Researcher: The target is the bacterial ribosomal silencing factor RsfS: MESRDLLKIAYKAIEDKKGENIKMIDISQISSIADYFIITEGGNINQIQAIADEVEEQLEKAGASPKHIEGYRNASWILLDYTDIVVHIFAKEDRKFYDLERIWADGIFLEKI

The starting design is a 68-residue minibinder: MSEEAYEKAREKYRDALEVIFESVNKPKEDLEEIKRKIREILREMDEFSEEVDAPAKALFRIKLRRLR

Where does it sit?

Modeller: All structures and outcomes here are computed, not measured. The binder's helix 1 lies against the target's helical residues Asp94, Phe97, Tyr98, Arg102 and Trp104. Helix 3 covers the target's strand residues Glu70, Trp77, Leu79, Asp81 and His88, and reaches the loop carrying Ser32 and Ile33.

Researcher: Is the binder mutation Ala56Ile likely to harm binding?

Modeller: No, it is predicted to be neutral, so alanine stays. In helix 3, isoleucine keeps alanine's contact with target Trp77 and adds Tyr98. Losses elsewhere, including binder Glu51's salt bridge to target Arg73, may offset that gain.

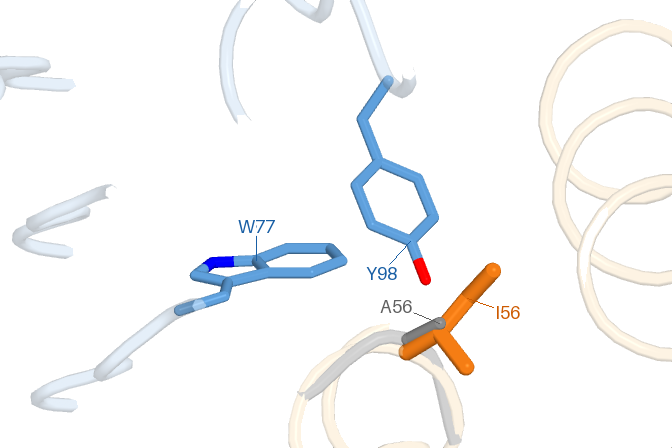
Ala56Ile, with the old side chain gray, the new one orange, and target Trp77 and Tyr98 blue. In every panel, a dashed line is a polar contact in that particular model; the text counts only contacts that most of the models share.

Researcher: Assess whether Ala58Tyr damages binding.

Modeller: It doesn't; predicted binding improves, and this becomes the working design. Alanine in helix 3 meets only target Glu70. Tyrosine also reaches His68, Leu79 and Asp81, hydrogen bonding to the last, so its ring and hydroxyl appear to suit this partly polar patch. Binder Arg66 gains a salt bridge to Asp81 too.

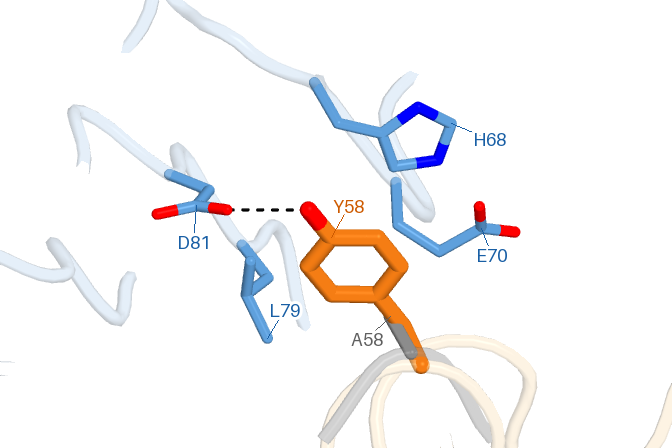
Ala58Tyr with target His68, Glu70, Leu79 and Asp81.

Researcher: Does Leu67Arg weaken the interaction?

Modeller: Yes, the predicted interaction weakens sharply, and the binder cannot be placed reliably. This tail leucine only grazes target Ser32, so its contacts don't explain the loss.

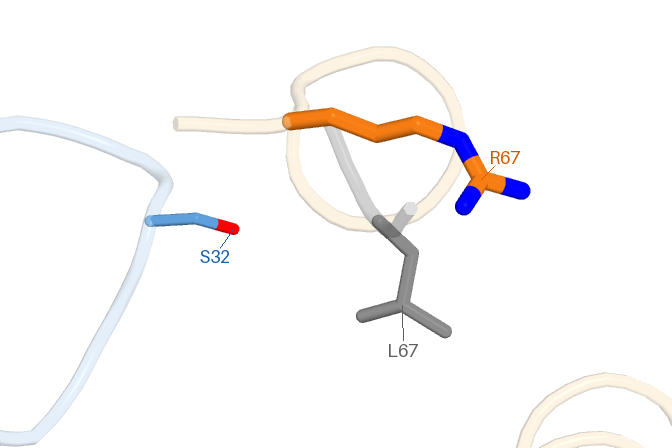
Leu67Arg overlaid on the earlier pose, with target Ser32.

Researcher: Is Leu59Val likely to be harmful?

Modeller: Yes, it is predicted to be very harmful. Leucine in helix 3 nestles against target Trp77, Leu79 and His88, while the variant has no dependable pose. Valine is probably too short for this patch, and is less suited to a helix.

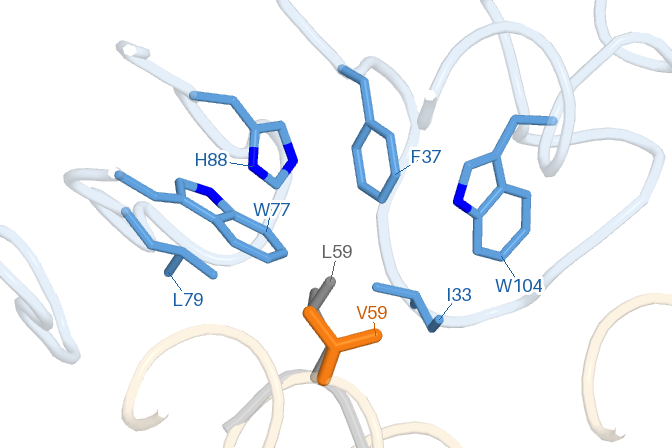
Leu59Val with target Trp77, Leu79 and His88.

Researcher: Assess whether Pro55Tyr damages binding.

Modeller: It does; modelled binding suffers badly. Proline, near the start of helix 3, rests on target Glu70, Trp77 and Leu79. Tyrosine may be too bulky there, though its placement is uncertain.

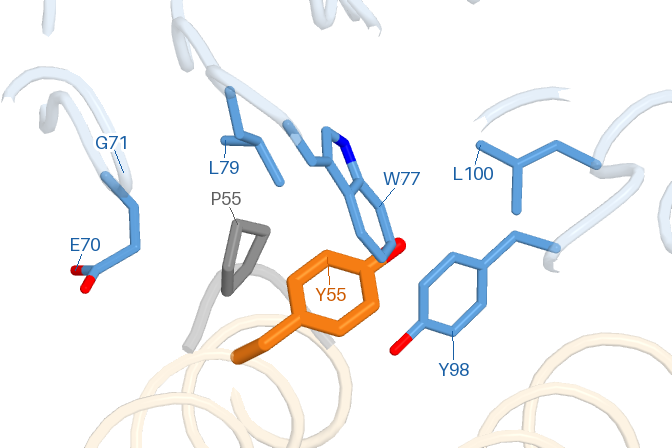
Pro55Tyr overlaid on the earlier pose, with target Glu70, Trp77 and Leu79.

Researcher: Does Phe21His weaken the interaction?

Modeller: No, the predicted interaction tightens, and the mutation is kept. Phenylalanine in helix 1 lies against target Ile33 and Trp104. Histidine lies against Ile103 and Trp104, and hydrogen bonds to Asp106 and the Ile103 backbone. A polar ring seems to satisfy groups that phenylalanine cannot.

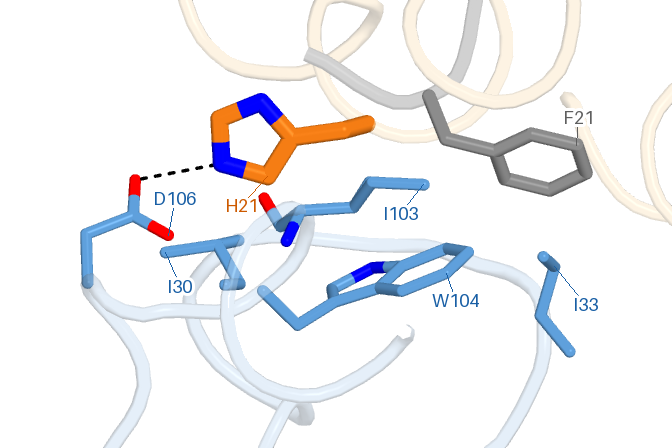
Phe21His with target Ile33, Ile103, Trp104 and Asp106.

Researcher: Is Leu67Ala likely to harm binding?

Modeller: Yes, a large loss is predicted. Both side chains merely brush target Ser32, so the contacts offer no explanation. Since arginine also fares badly, leucine's hydrophobic bulk may steady the binder's tail.

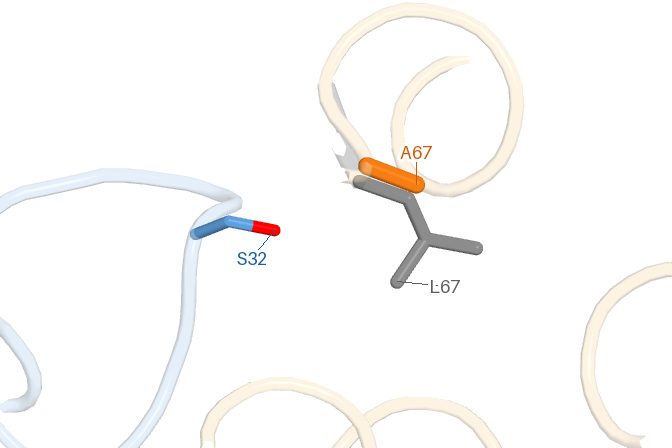
Leu67Ala with target Ser32.

Researcher: Assess whether Tyr13Val damages binding.

Modeller: It does; predicted binding falls steeply. This helix 1 tyrosine has no lasting target contact, and valine only skims target Tyr98. Binder Glu11 loses its contact with target Phe97, so the ring may help position the helix.

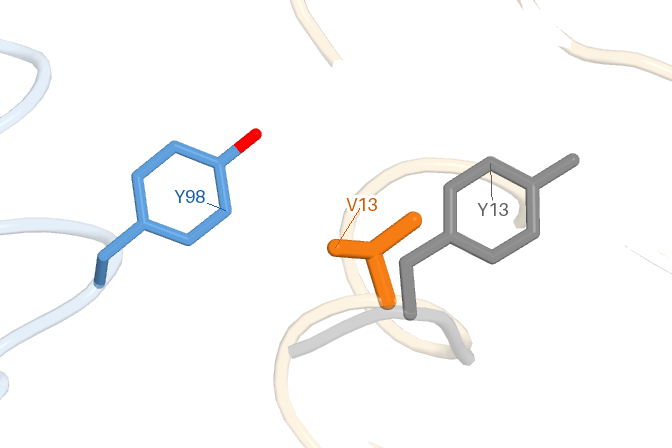
Tyr13Val with target Tyr98.

Researcher: Does Leu59Phe weaken the interaction?

Modeller: Yes, it greatly weakens the modelled interaction, leaving no trustworthy pose. With both smaller and larger hydrophobic residues disfavored, the target's Trp77, Leu79 and His88 patch appears to need leucine's shape.

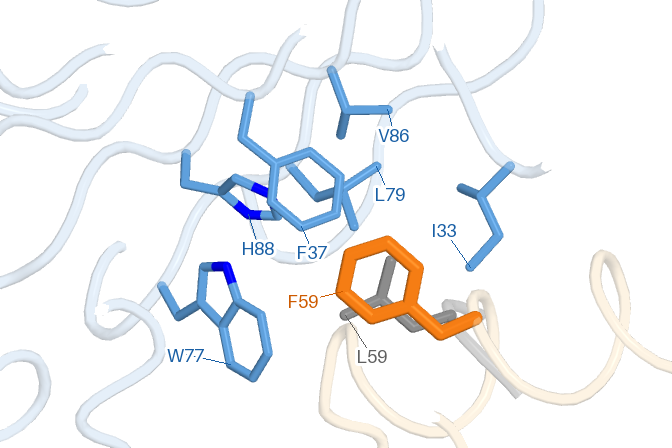
Leu59Phe with target Trp77, Leu79 and His88.

Researcher: Is Arg10Glu likely to be harmful?

Modeller: Yes, severe harm is predicted, with no clear binding position. Arginine in helix 1 forms a salt bridge with target Asp94 and leans on Phe97. Reversing the charge would presumably turn that attraction into repulsion.

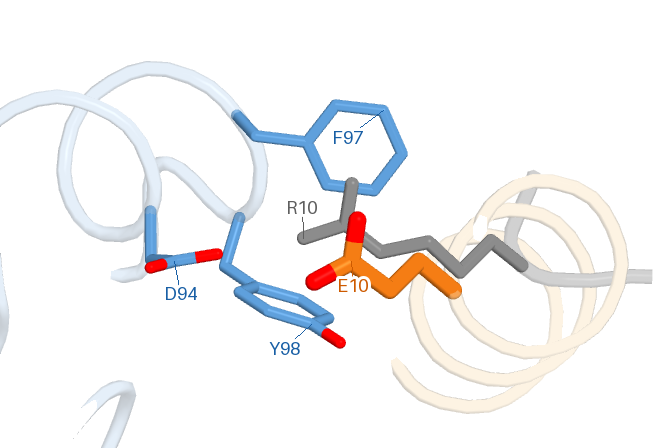
Arg10Glu with target Asp94, Phe97 and Tyr98.

Researcher: Assess whether Tyr58Ser damages binding.

Modeller: It does; computed binding suffers heavily. Serine hydrogen bonds to target His68 and Glu70, but gives up tyrosine's bond to Asp81 and its packing across His68, Leu79 and Asp81. Even a new salt bridge from binder Arg65 to Asp81 apparently cannot replace the ring.

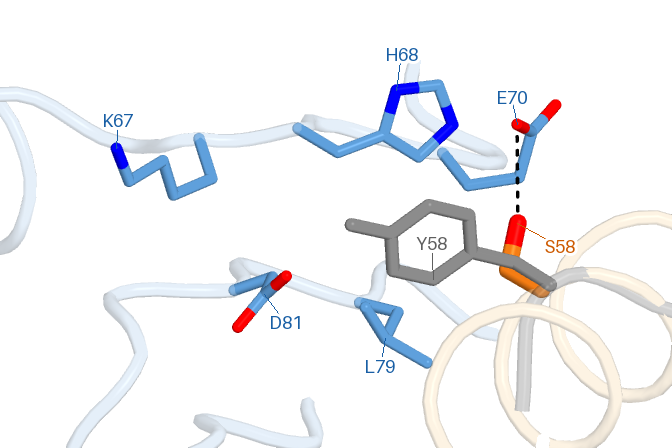
Tyr58Ser with target His68, Glu70, Leu79 and Asp81.

Researcher: Does Pro55Met weaken the interaction?

Modeller: Yes, the predicted interaction is much weaker, and the pose is unresolved. Flexible methionine fares badly, as tyrosine does, which suggests that proline's compact fit against target Trp77 and Leu79, or its rigid backbone, matters.

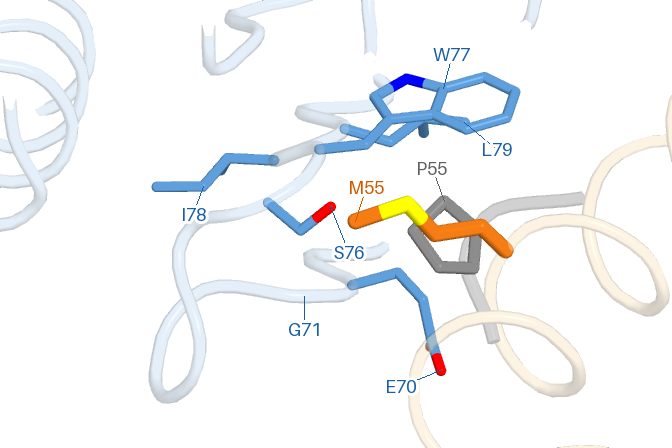
Pro55Met with target Glu70, Trp77 and Leu79.

Researcher: Is Glu51Asp likely to harm binding?

Modeller: Yes, it is predicted to be harmful. This loop glutamate lightly touches target Arg73 and Asn74, and aspartate seems too short to hold any contact. Binder His21 also loses its hydrogen bond to the target's Ile103 backbone.

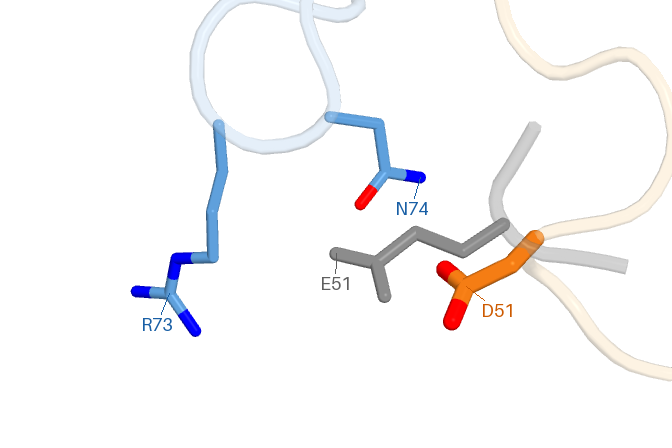
Glu51Asp with target Arg73 and Asn74.

Researcher: Assess whether Arg66Trp damages binding.

Modeller: It does; expected binding drops sharply. Arginine in helix 3 pairs with target Asp81 and makes hydrogen bonds involving the backbone at Ser32 and Ile33. Tryptophan simply rests on Ser32, and losing those polar links probably explains the drop. Binder Arg65 also ends up near the like-charged target Lys67.

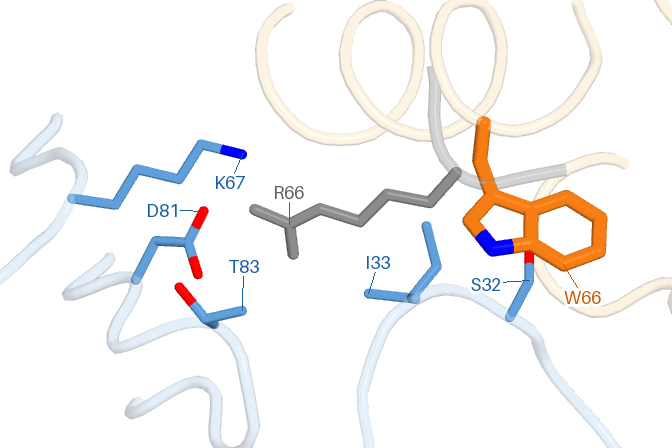
Arg66Trp with target Ser32, Ile33, Lys67 and Asp81.

Researcher: Does Leu17Phe weaken the interaction?

Modeller: Yes, it weakens the predicted interaction greatly. Either residue touches target Ile103 from helix 1, so the contacts leave this unexplained. The larger ring may crowd its neighbors.

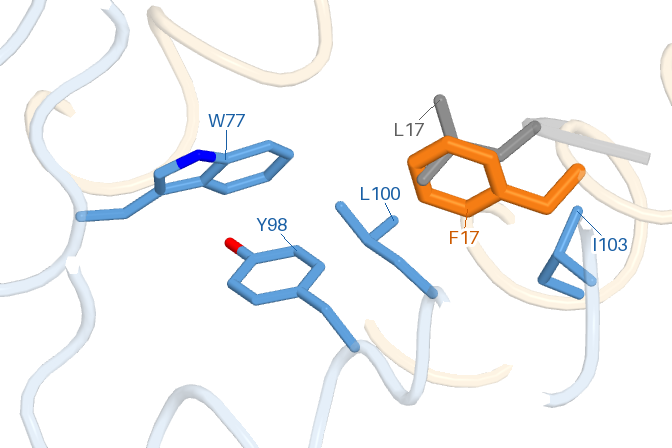
Leu17Phe with target Trp77, Tyr98, Leu100 and Ile103.

Researcher: Is Lys63Met likely to be harmful?

Modeller: No, it is predicted to be beneficial, and it joins the working design. In helix 3, methionine gives up lysine's hydrogen bond to target Ser31 but stays against Ile33, which plausibly prefers an uncharged neighbor. Binder His21 and Asn25 gain hydrogen bonds to target Trp104 and Asp106 respectively, while binder Val24 loses its packing.

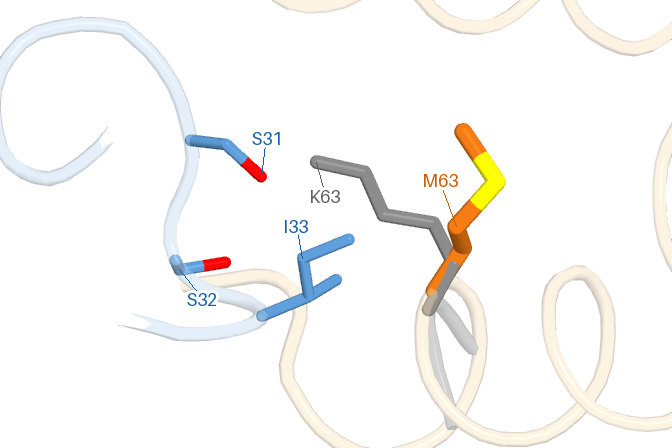
Lys63Met with target Ser31, Ser32 and Ile33.

Researcher: Assess whether Ala56Gly damages binding.

Modeller: It doesn't; modelled binding improves, and glycine is carried forward. Contact with target Trp77 fades and binder Glu51 loses a salt bridge to target Arg73, but binder Leu17 now reaches target Trp104. The helices may settle differently, although isoleucine's neutral result argues against simple crowding.

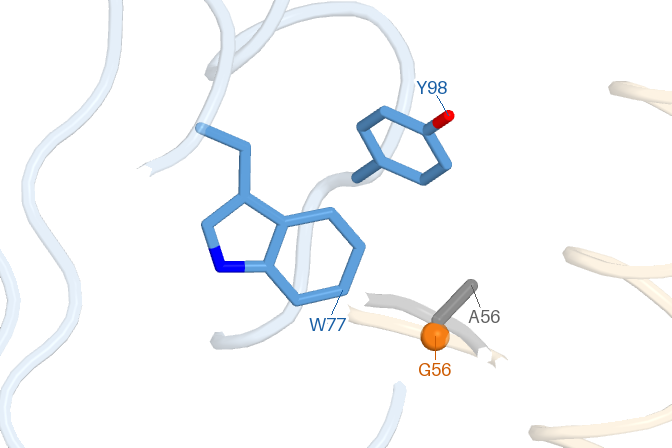
Ala56Gly with target Trp77 and Tyr98.

Researcher: Does Arg10Glu weaken the interaction at this step, on the updated working design?

Modeller: Yes, the predicted interaction is again far weaker. Glutamate still touches target Phe97, but its negative charge sits beside Asp94 in place of the salt bridge, which supports repulsion as the cause. Binder Arg14, Leu17 and Glu18 also lose packing contacts.

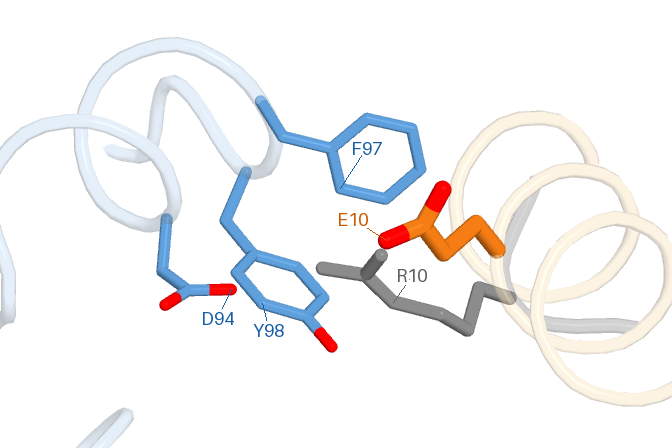
Arg10Glu with target Asp94, Phe97 and Tyr98.

Researcher: Which design is best overall?

Modeller: The one carrying Ala58Tyr, Phe21His, Lys63Met and Ala56Gly, predicted to bind far better than the start, with a confidently modelled interface: MSEEAYEKAREKYRDALEVIHESVNKPKEDLEEIKRKIREILREMDEFSEEVDAPGKYLFRIMLRRLR

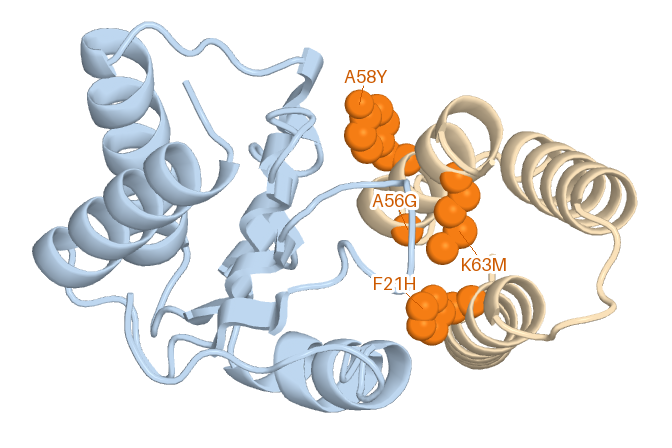
The final complex, with the target pale blue, the binder pale orange and side chains that differ from the start as orange spheres.

Researcher: What does this target want from a binder?

Modeller: On helix 3, the predictions favor a close fit to the target's strands: Pro55 and Leu59 against Trp77 and Leu79, with Tyr58's hydroxyl and Arg66's positive charge meeting Asp81. They prefer glycine at binder position 56 and uncharged methionine at 63, beside target Ile33.

On helix 1, they favor a positive Arg10 opposite target Asp94, leucine at 17, and a hydrogen-bonding ring at 21 near target Trp104 and Asp106. Binder Arg14 and Glu18 also engage target Phe97 and Arg102 respectively, though alternatives there are untested.

They disfavor reversing the charge at binder position 10, resizing Leu59, enlarging Pro55 or Leu17, shortening Glu51 or Tyr58, and trading Arg66's polar links for bulk. They also favor keeping the binder's Tyr13 and Leu67, which matter more than their sparse contacts suggest.